The target, a bacterial dinitrogenase iron-molybdenum cofactor biosynthesis protein: MKVAVTSNDGTLQGAVDERFGRCKKLVVYDIGTKAVEVIDNKANMGMAQGAGIQTAQNVVNAGAKTVISGHFGPKAFQVLKAAGIEIYSVANVTVGEAIQRFEQGQLKRLDGADVDSHW

The starting binder, a 122-residue nanobody: QVQLVESGGGLVQAGGSLRLSCAASGLLFGYMTLGWFRQAPGKEREFVAAIEDDGSTNYADSVKGRFTISRDNSKNTQYLQMNSLKPEDTAVYYCAAVAGSGSYTPESFRYWGQGTQVTVSS

Folding the sequences together gives this model.
Amino acid sequence: MKVAVTSNDGTLQGAVDERFGRCKKLVVYDIGTKAVEVIDNKANMGMAQGAGIQTAQNVVNAGAKTVISGHFGPKAFQVLKAAGIEIYSVANVTVGEAIQRFEQGQLKRLDGADVDSHW
Amino acid sequence: QVQLVESGGGLVQAGGSLRLSCAASGLLFGYMTLGWFRQAPGKEREFVAAIEDDGSTNYADSVKGRFTISRDNSKNTQYLQMNSLKPEDTAVYYCAAVAGSGSYTPESFRYWGQGTQVTVSS
């Protein structure tokens, strides 16, 4: 099972990028093999519209079934949910810490009740 | 990875019709704006038609009333019905996709097919 985490610099020691749609990179971690893949997402940062959908496309293409970030726009959340991707929110942690908390069952799944467009 | 594959191009006499298809794989198809562009020899790639995720359509002035874009989300396929073809419609036709709506320039689209040749003889 693969988990995608939005990342500022692509390292496990770096911070989670709290912006899902306009994140700089995705770190894709395979829980079974512990393999790490880094996907460049910079092309989506400058989009006038649709950055969240394009980033969701990258998550789907990476084969991830789970995504961890800070804030999700409503369209990005809708698309990720429709694609069957579990969504988790974190704040002020490293990528490695987010993955560790996810593996330990310490993250709560985001249900969409508090997702909005203030980002 | 995302792939877009055009089909249906060919040679047709002026006044004739062709239907282009573009099948997508690996794409969140229902959430995308889909489009067709064309490039004649020695010219820049130009906008032909677009259809947004909500079904809204837009056409270049040169093709309005003759071309119809459509989408079938259940088949991940978009179509361009081209009627009343003219020699100036001769070009390589490319299907394209992007999330969101906005300008219909080549730079605004993210995913591209390889192109299919349409040749209209007089």
């Amino acid at each position: 099972m693969k988990v995608a985490v939005t990342s500022n610099d692509g390292t496990l020691q770096g911070a989670v990028d709290e912006r899902f749609g306009r994140c700089k990179k995705l770190v894709v971690y395979d829980i079974g093999t512990k393999a790490v893949e880094v996907i460049d997402n910079k092309a989506n940062m400058g989009m006038a519209q649709g950055a969240g959908i394009q980033t969701a496309q990258n998550v789907v293409n990476a084969g991830a079934k789970t995504v961890i970030s800070g804030h999700f726009g409503p369209k990005a959340f809708q698309v990720l949910k429709a694609a069957g991707i579990e969504i988790y929110s974190v704040a002020n942690v490293t990528v490695g810490e987010a993955i560790q908390r996810f593996e330990q069952g310490q993250l709560k799944r985001l249900d969409g009740a508090d997702v909005d467009s203030h980002w | 990875q995302v792939q877009l594959v055009e089909s249906g191009g060919g040679l047709v006499q002026a006044g004739g019709s062709l239907r282009l298809s573009c099948a997508a794989s690996g794409l969140l198809f229902g959430y995308m704006t889909l489009g067709w562009f064309r490039q004649a020899p020695g010219k820049e790639r130009e906008f032909v038609a677009a259809i947004e995720d909500d079904g809204s359509t837009n056409y270049a002035d040169s093709v309005k009333g003759r071309f119809t874009i459509s989408r079938d989300n259940s088949k991940n396929t978009q179509y361009l019905q081209m009627n009343s073809l003219k020699p100036e419609d001769t070009a390589v036709y490319y299907c394209a996709a992007v999330a969101g709506s906005g300008s219909y320039t080549p730079e605004s689209f993210r995913y591209w097919g390889q192109g299919t040749q349409v040749t209209v003889s007089s």

The site lay on two helical stretches of the target, I53 to N61 and K75 to A83, and the neighboring loop from M47 to G50. It offered a hydrophobic patch (I53, A56, V60, V79, A82) bordered by polar side chains (Q54, Q57, K75). The nanobody laid its CDR1 loop over the patch, reached target K75 with CDR2, and ran CDR3 past target Q54 and the loop.

All structures and binding outcomes here were computed by a prediction model rather than measured. Residues are numbered sequentially along each chain, not by an antibody scheme. Every swap was in the binder, and each mutant was built from and compared with the baseline, the best design up to that point.

G26E/Y31T/V98I was predicted to strongly disfavor binding. In the starting binder, the backbone of G26 hydrogen-bonded to target Q57, Y31 rested on target V79, and V98 grazed target M47 and Q54. The mutant could not be placed reliably on the target. Losing a flexible glycine or an aromatic ring might have unsettled CDR1, but no single swap could be blamed.

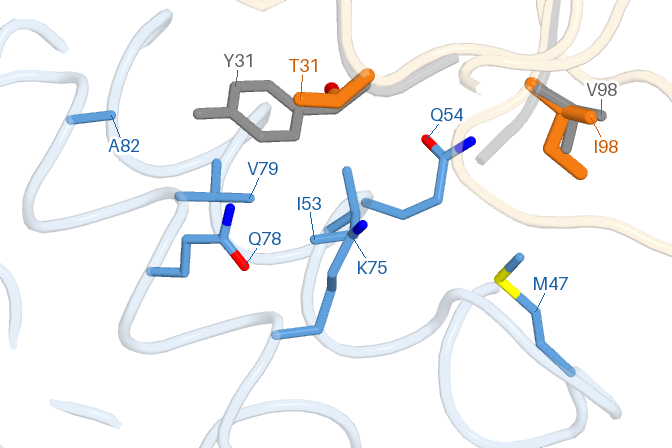
Y31T and V98I laid onto the baseline pose near target M47, Q54 and V79, with old side chains gray, new ones orange and target residues blue. Each close-up shows one of several predicted models, with close polar atoms joined by dashes; only those that persist from model to model count as bonds in the text.

The Y31F mutant was expected to keep roughly the affinity of the baseline. Without its hydroxyl, the CDR1 ring touched target I53, Q78 and A82 as well as V79, and binder Y111 picked up a contact with target Q57. Phenylalanine suits such a greasy surface, but the wider contact brought no clear gain, and the baseline stood.

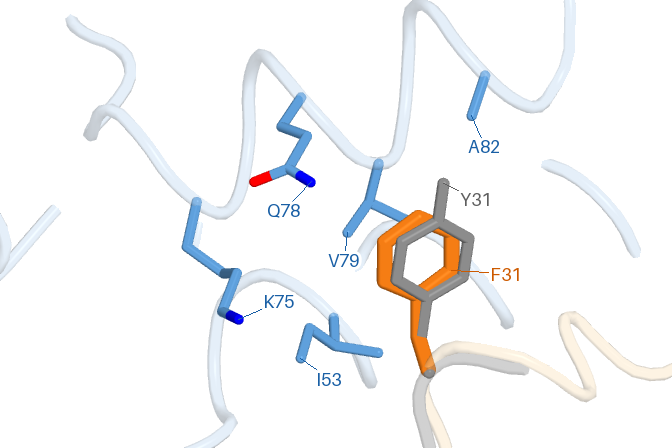
Y31F beside target I53, Q78, V79 and A82.

What G100L/S101G/R110P produced was weaker predicted binding. In CDR3, G100 had brushed target Q49 and G50, S101 had hydrogen-bonded to target Q49, and R110 had bonded to target N44 and the backbone of A43. No dependable pose emerged, though neither glycine nor proline has a side chain that could replace those bonds.

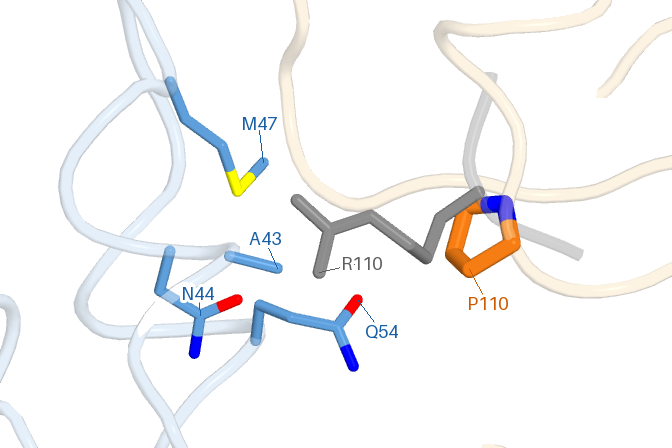
R110P near target A43, N44, M47 and Q54.

Carrying L28I, the binder formed a weaker modelled interaction than the baseline did. Like leucine, isoleucine at this CDR1 position sat against target A56, Q57, V60 and V79 and made a backbone hydrogen bond to Q57. It branches closer to the backbone, but the unchanged contacts did not explain the loss.

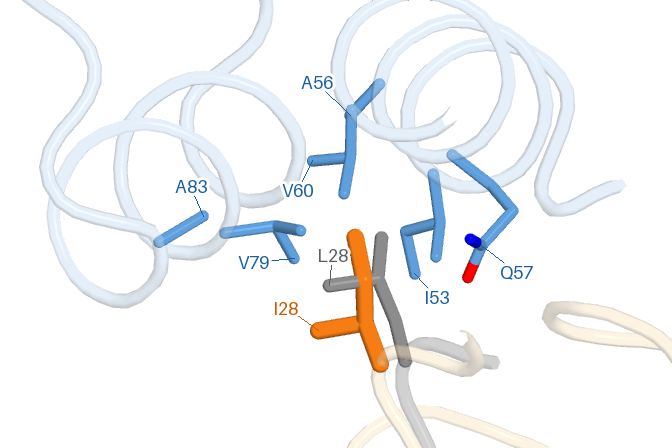
L28I among target A56, Q57, V60 and V79.

Following L28I/Y31F/M32F, the binder was predicted to bind more strongly. I28 kept the backbone bond to target Q57 and the packing on V60 and V79, though not A56. F31 spread across target I53, Q78, V79 and A82. Where M32 had only skimmed target I53, Q54 and Q57, F32 settled against I53 and Q57.

Neither L28I nor Y31F had helped alone, so the gain may have come from M32F or from the way the three side chains fitted the patch together. All three swaps entered the new baseline.

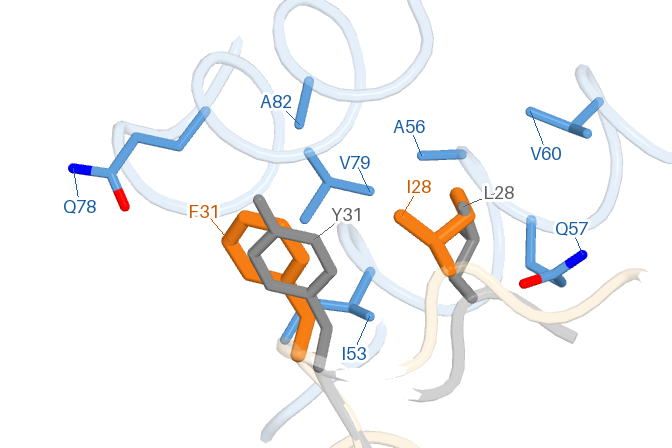
L28I and Y31F against target I53, Q57, V60, V79 and A82.

What I28L/D53N/Y111W did, basically, was cut predicted binding sharply. It restored leucine over target V60 and V79, removed a CDR2 negative charge lying just within reach of target K75, and replaced the CDR3 tyrosine that hydrogen-bonded to target Q54. Tryptophan is bulkier and lacks that hydroxyl, a plausible problem, but the mutant gave no trustworthy structure to check.

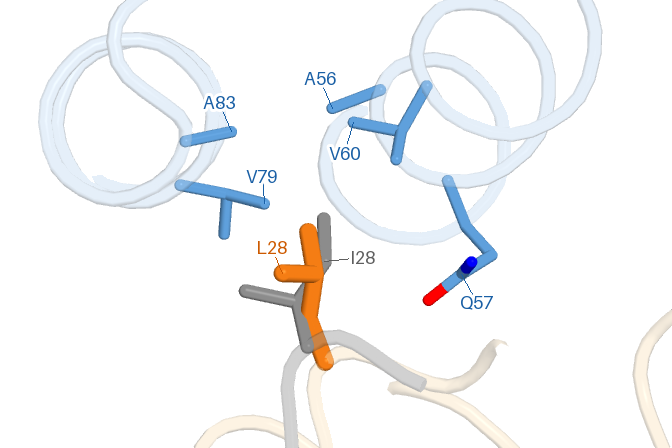
I28L near target A56, Q57, V60, V79 and A83.

E52N/G100E/G102D had a roughly neutral influence on computed binding. Unlike the glycine it replaced, E100 packed against target Q49, G50 and I53, hydrogen-bonded to the G50 backbone and formed a salt bridge with K75. D102 newly grazed target Q49, while CDR2 position 52 stayed out of steady contact. The cost of stripping water from a charged group may have offset the new bonds. The swaps were not kept.

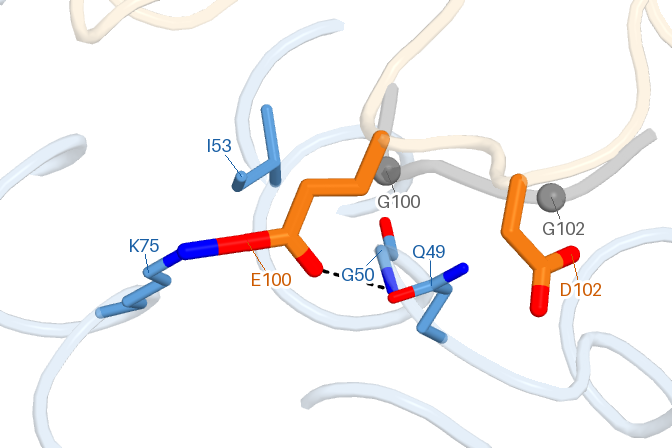
G100E and G102D beside target Q49, G50, I53 and K75.

The F31L/F32K/R110F mutant was predicted to lose a great deal of affinity. It gave up both CDR1 rings that lay on target I53, along with the hydrogen bond from R110 to target N44. Its position on the target was uncertain, but a charged lysine would probably be a poor substitute for phenylalanine against a hydrophobic surface.

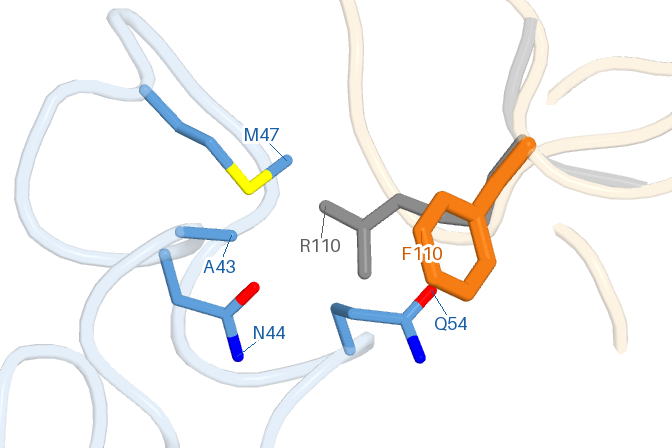
R110F laid onto the baseline pose near target A43, N44, M47 and Q54.

G100E/S101T/R110K produced weaker binding in the model. E100 again bonded to the backbone of target G50 and paired with K75. However, T101 lost the serine's hydrogen bond to target Q49, and K110 lost the arginine's bond to target N44 while still leaning on Q54. Which change mattered was unresolved, but an added salt bridge was evidently no guarantee of improvement.

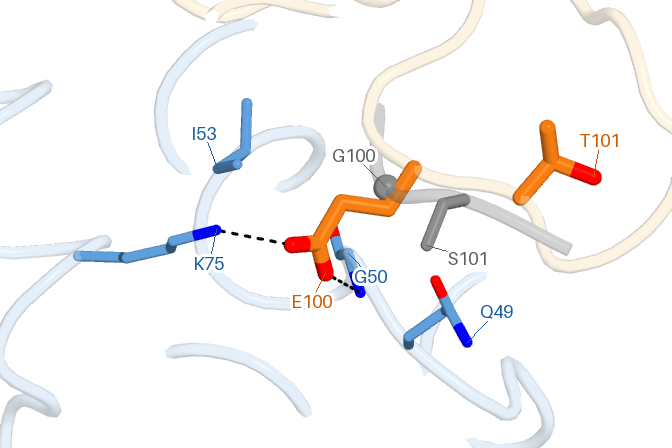
G100E and S101T next to target Q49, G50 and K75.

With F31S/D53Y/R110S, the predicted interaction was far weaker than the baseline's. S31 still reached target I53 but let go of Q78, V79 and A82. Y53 lost the aspartate's faint contact with target K75, and S110 dropped the bond to target N44 and scarcely met Q54. Binder Y111 gained packing on target Q57. A small polar serine at position 31 probably left too much of the patch uncovered, although that swap was not tested alone.

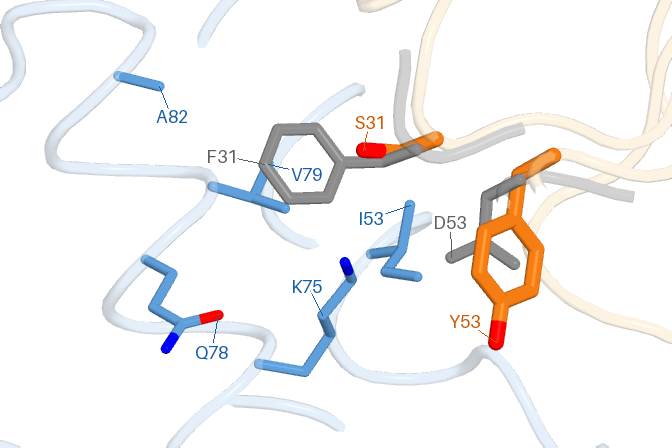
F31S and D53Y facing target I53, K75, Q78, V79 and A82.

After D53T/A99S/R110S, the binder was expected to bind more weakly. In CDR3, S99 kept the alanine's packing on target G50, I53 and Q54 and added a hydrogen bond to the G50 backbone. T53 no longer reached target K75, and S110 again gave up target N44. Burying a hydroxyl in a snug spot or removing the charge near K75 could each have carried a cost.

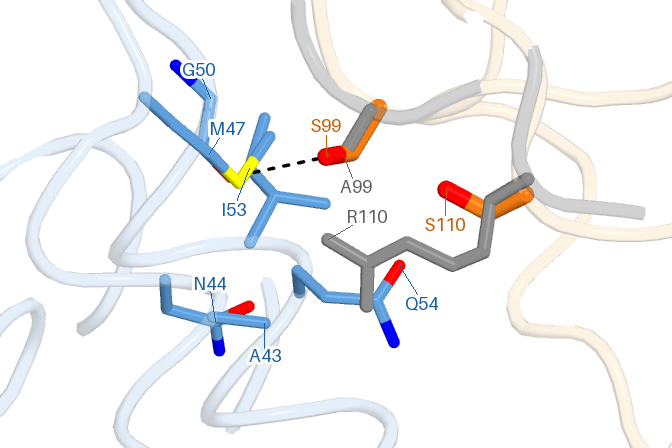
A99S and R110S near target N44, G50, I53 and Q54.

What I28V/R110Y/Y111I did was greatly reduce modelled binding. Valine shortened the side chain that had reached target V60 and V79, and the other swaps replaced the hydrogen-bonding partners of target N44 and Q54. With no credible pose to inspect, weakened contacts in both CDR1 and CDR3 were only a likely explanation.

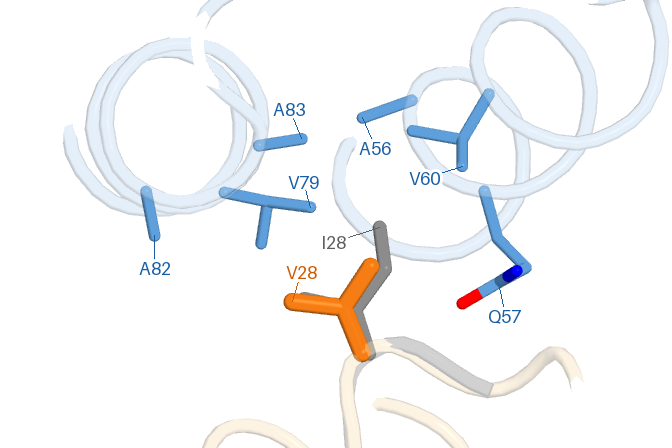
I28V among target A56, Q57, V60 and V79.

F31L/R110M/Y111F heavily disfavored binding in the prediction. Leucine offered less surface than the ring that had spanned target I53, Q78, V79 and A82, while methionine and phenylalanine lacked the groups that had bonded to target N44 and Q54. The mutant had no well-defined placement, and the three effects could not be separated.

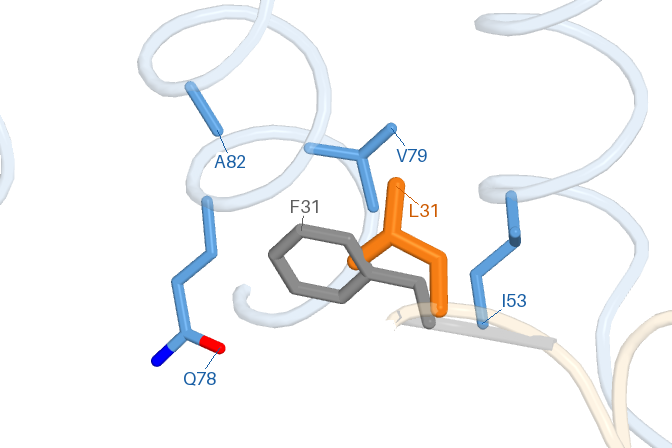
F31L laid onto the baseline pose by target I53, Q78, V79 and A82.

The Y111F mutant was predicted to lose much of the baseline's affinity. Y111 had both packed against target Q54 and hydrogen-bonded to it, and removing just the hydroxyl left the binder without a convincing pose. That suggested the bond was an anchor for CDR3, and it fitted the large losses in the earlier mutants carrying tryptophan, isoleucine or phenylalanine here.

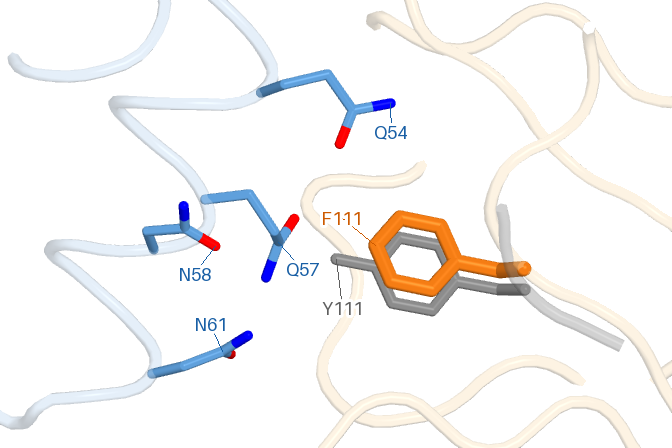
Y111F beside target Q54, Q57, N58 and N61.

What F32I produced was far weaker computed binding. The CDR1 phenylalanine had lain against target I53 and Q57, and with isoleucine the complex could not be modelled with any assurance. Hydrophobicity alone was apparently not enough. A short side chain branched near the backbone may lack the reach of the ring, or even of the original methionine.

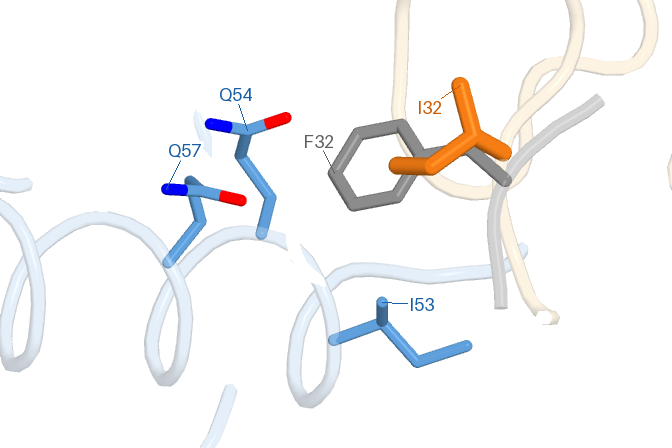
F32I next to target I53, Q54 and Q57.

Carrying A99M/R110E/Y111N, the binder formed a much weaker predicted interaction. A99 had fitted closely against target G50, I53 and Q54, where methionine may have been too large. The other swaps reversed the charge beside target N44 and removed the tyrosine on Q54. No reliable pose was found, and losing that tyrosine might have been enough by itself.

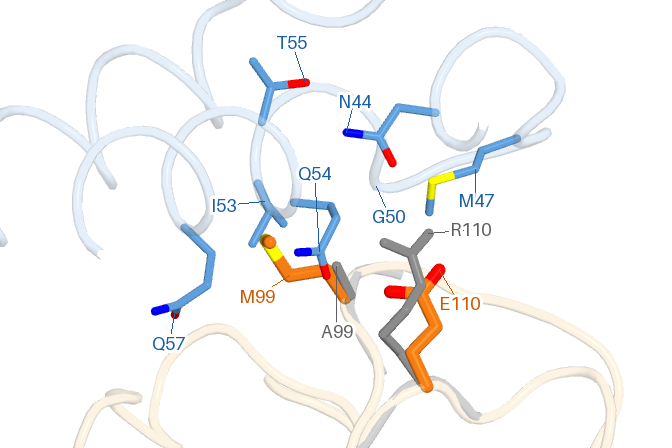
A99M and R110E laid onto the baseline pose near target N44, G50, I53 and Q54.

Following R110S, the binder bound more strongly in the model, and this mutant became the baseline. Arginine had hydrogen-bonded to target N44 and packed on Q54, whereas serine only brushed Q54, so the contacts did not explain the gain. Perhaps a small polar residue let CDR3 settle more comfortably. The result also suggested that the two earlier mutants containing R110S had suffered from their other swaps.

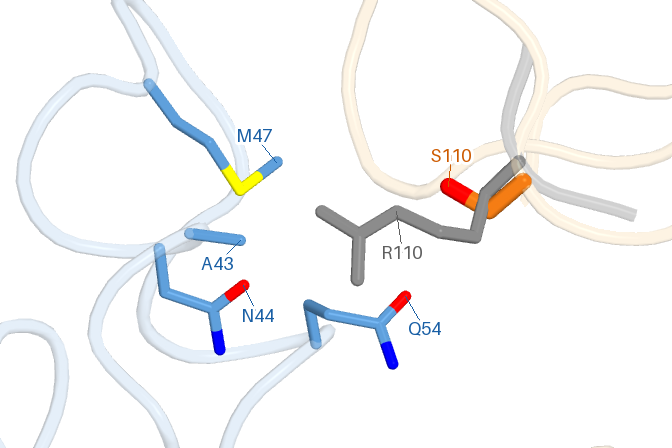
R110S near target A43, N44, M47 and Q54.

What G30P/E52N/G102D did was boost predicted binding, and all three swaps were kept. Positions 30 in CDR1 and 52 in CDR2 had no lasting target contact before or after. D102 lightly touched target A48, and binder S101 lost its hydrogen bond to target Q49, so again the contacts offered little explanation. Proline may have stiffened CDR1 in a useful shape, but it was never tested alone.

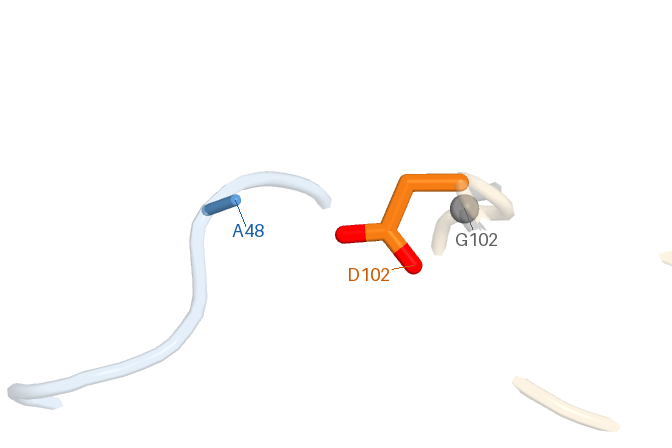
G102D beside target A48.

The best design overall was therefore L28I/G30P/Y31F/M32F/E52N/G102D/R110S. It was predicted to bind far better than the starting nanobody, with moderate confidence in the modelled interface.

Its sequence: QVQLVESGGGLVQAGGSLRLSCAASGLIFPFFTLGWFRQAPGKEREFVAAINDDGSTNYADSVKGRFTISRDNSKNTQYLQMNSLKPEDTAVYYCAAVAGSDSYTPESFSYWGQGTQVTVSS

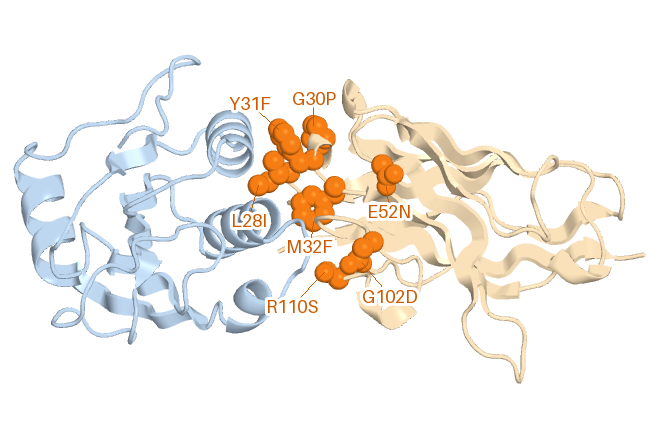
The whole final complex, with the target pale blue, the binder pale orange and the side chains that differ from the start as orange spheres.

Against this target, the predictions favored a hydrophobic CDR1 with well-matched shapes. Binder I28 covered target A56, V60, V79 and A83, F31 stretched from target I53 to K75, Q78, V79 and A82, and F32 lay on target I53 and Q57. These residues helped as a set, since isoleucine at 28 was a loss alone. Around them, target Q57 took hydrogen bonds from the binder's backbone at G26 and I28 and packed against framework V2, while binder D53 formed a salt bridge with target K75.

In CDR3, the predictions favored tyrosine at 111, with its hydroxyl available to target Q54, a small alanine at 99 against target G50, I53 and Q54, and serine over arginine at 110. The clearest things to avoid were removing the Y111 hydroxyl and trading the F32 ring for isoleucine. Mutants that lost the ring at 31 or replaced binder G26, D53 or A99 also fared worse, though always alongside other swaps. Extra polar contacts from binder positions 99 and 100 came with no predicted gain, so the better bet was to cover the hydrophobic patch and preserve the bonds to target Q54 and Q57.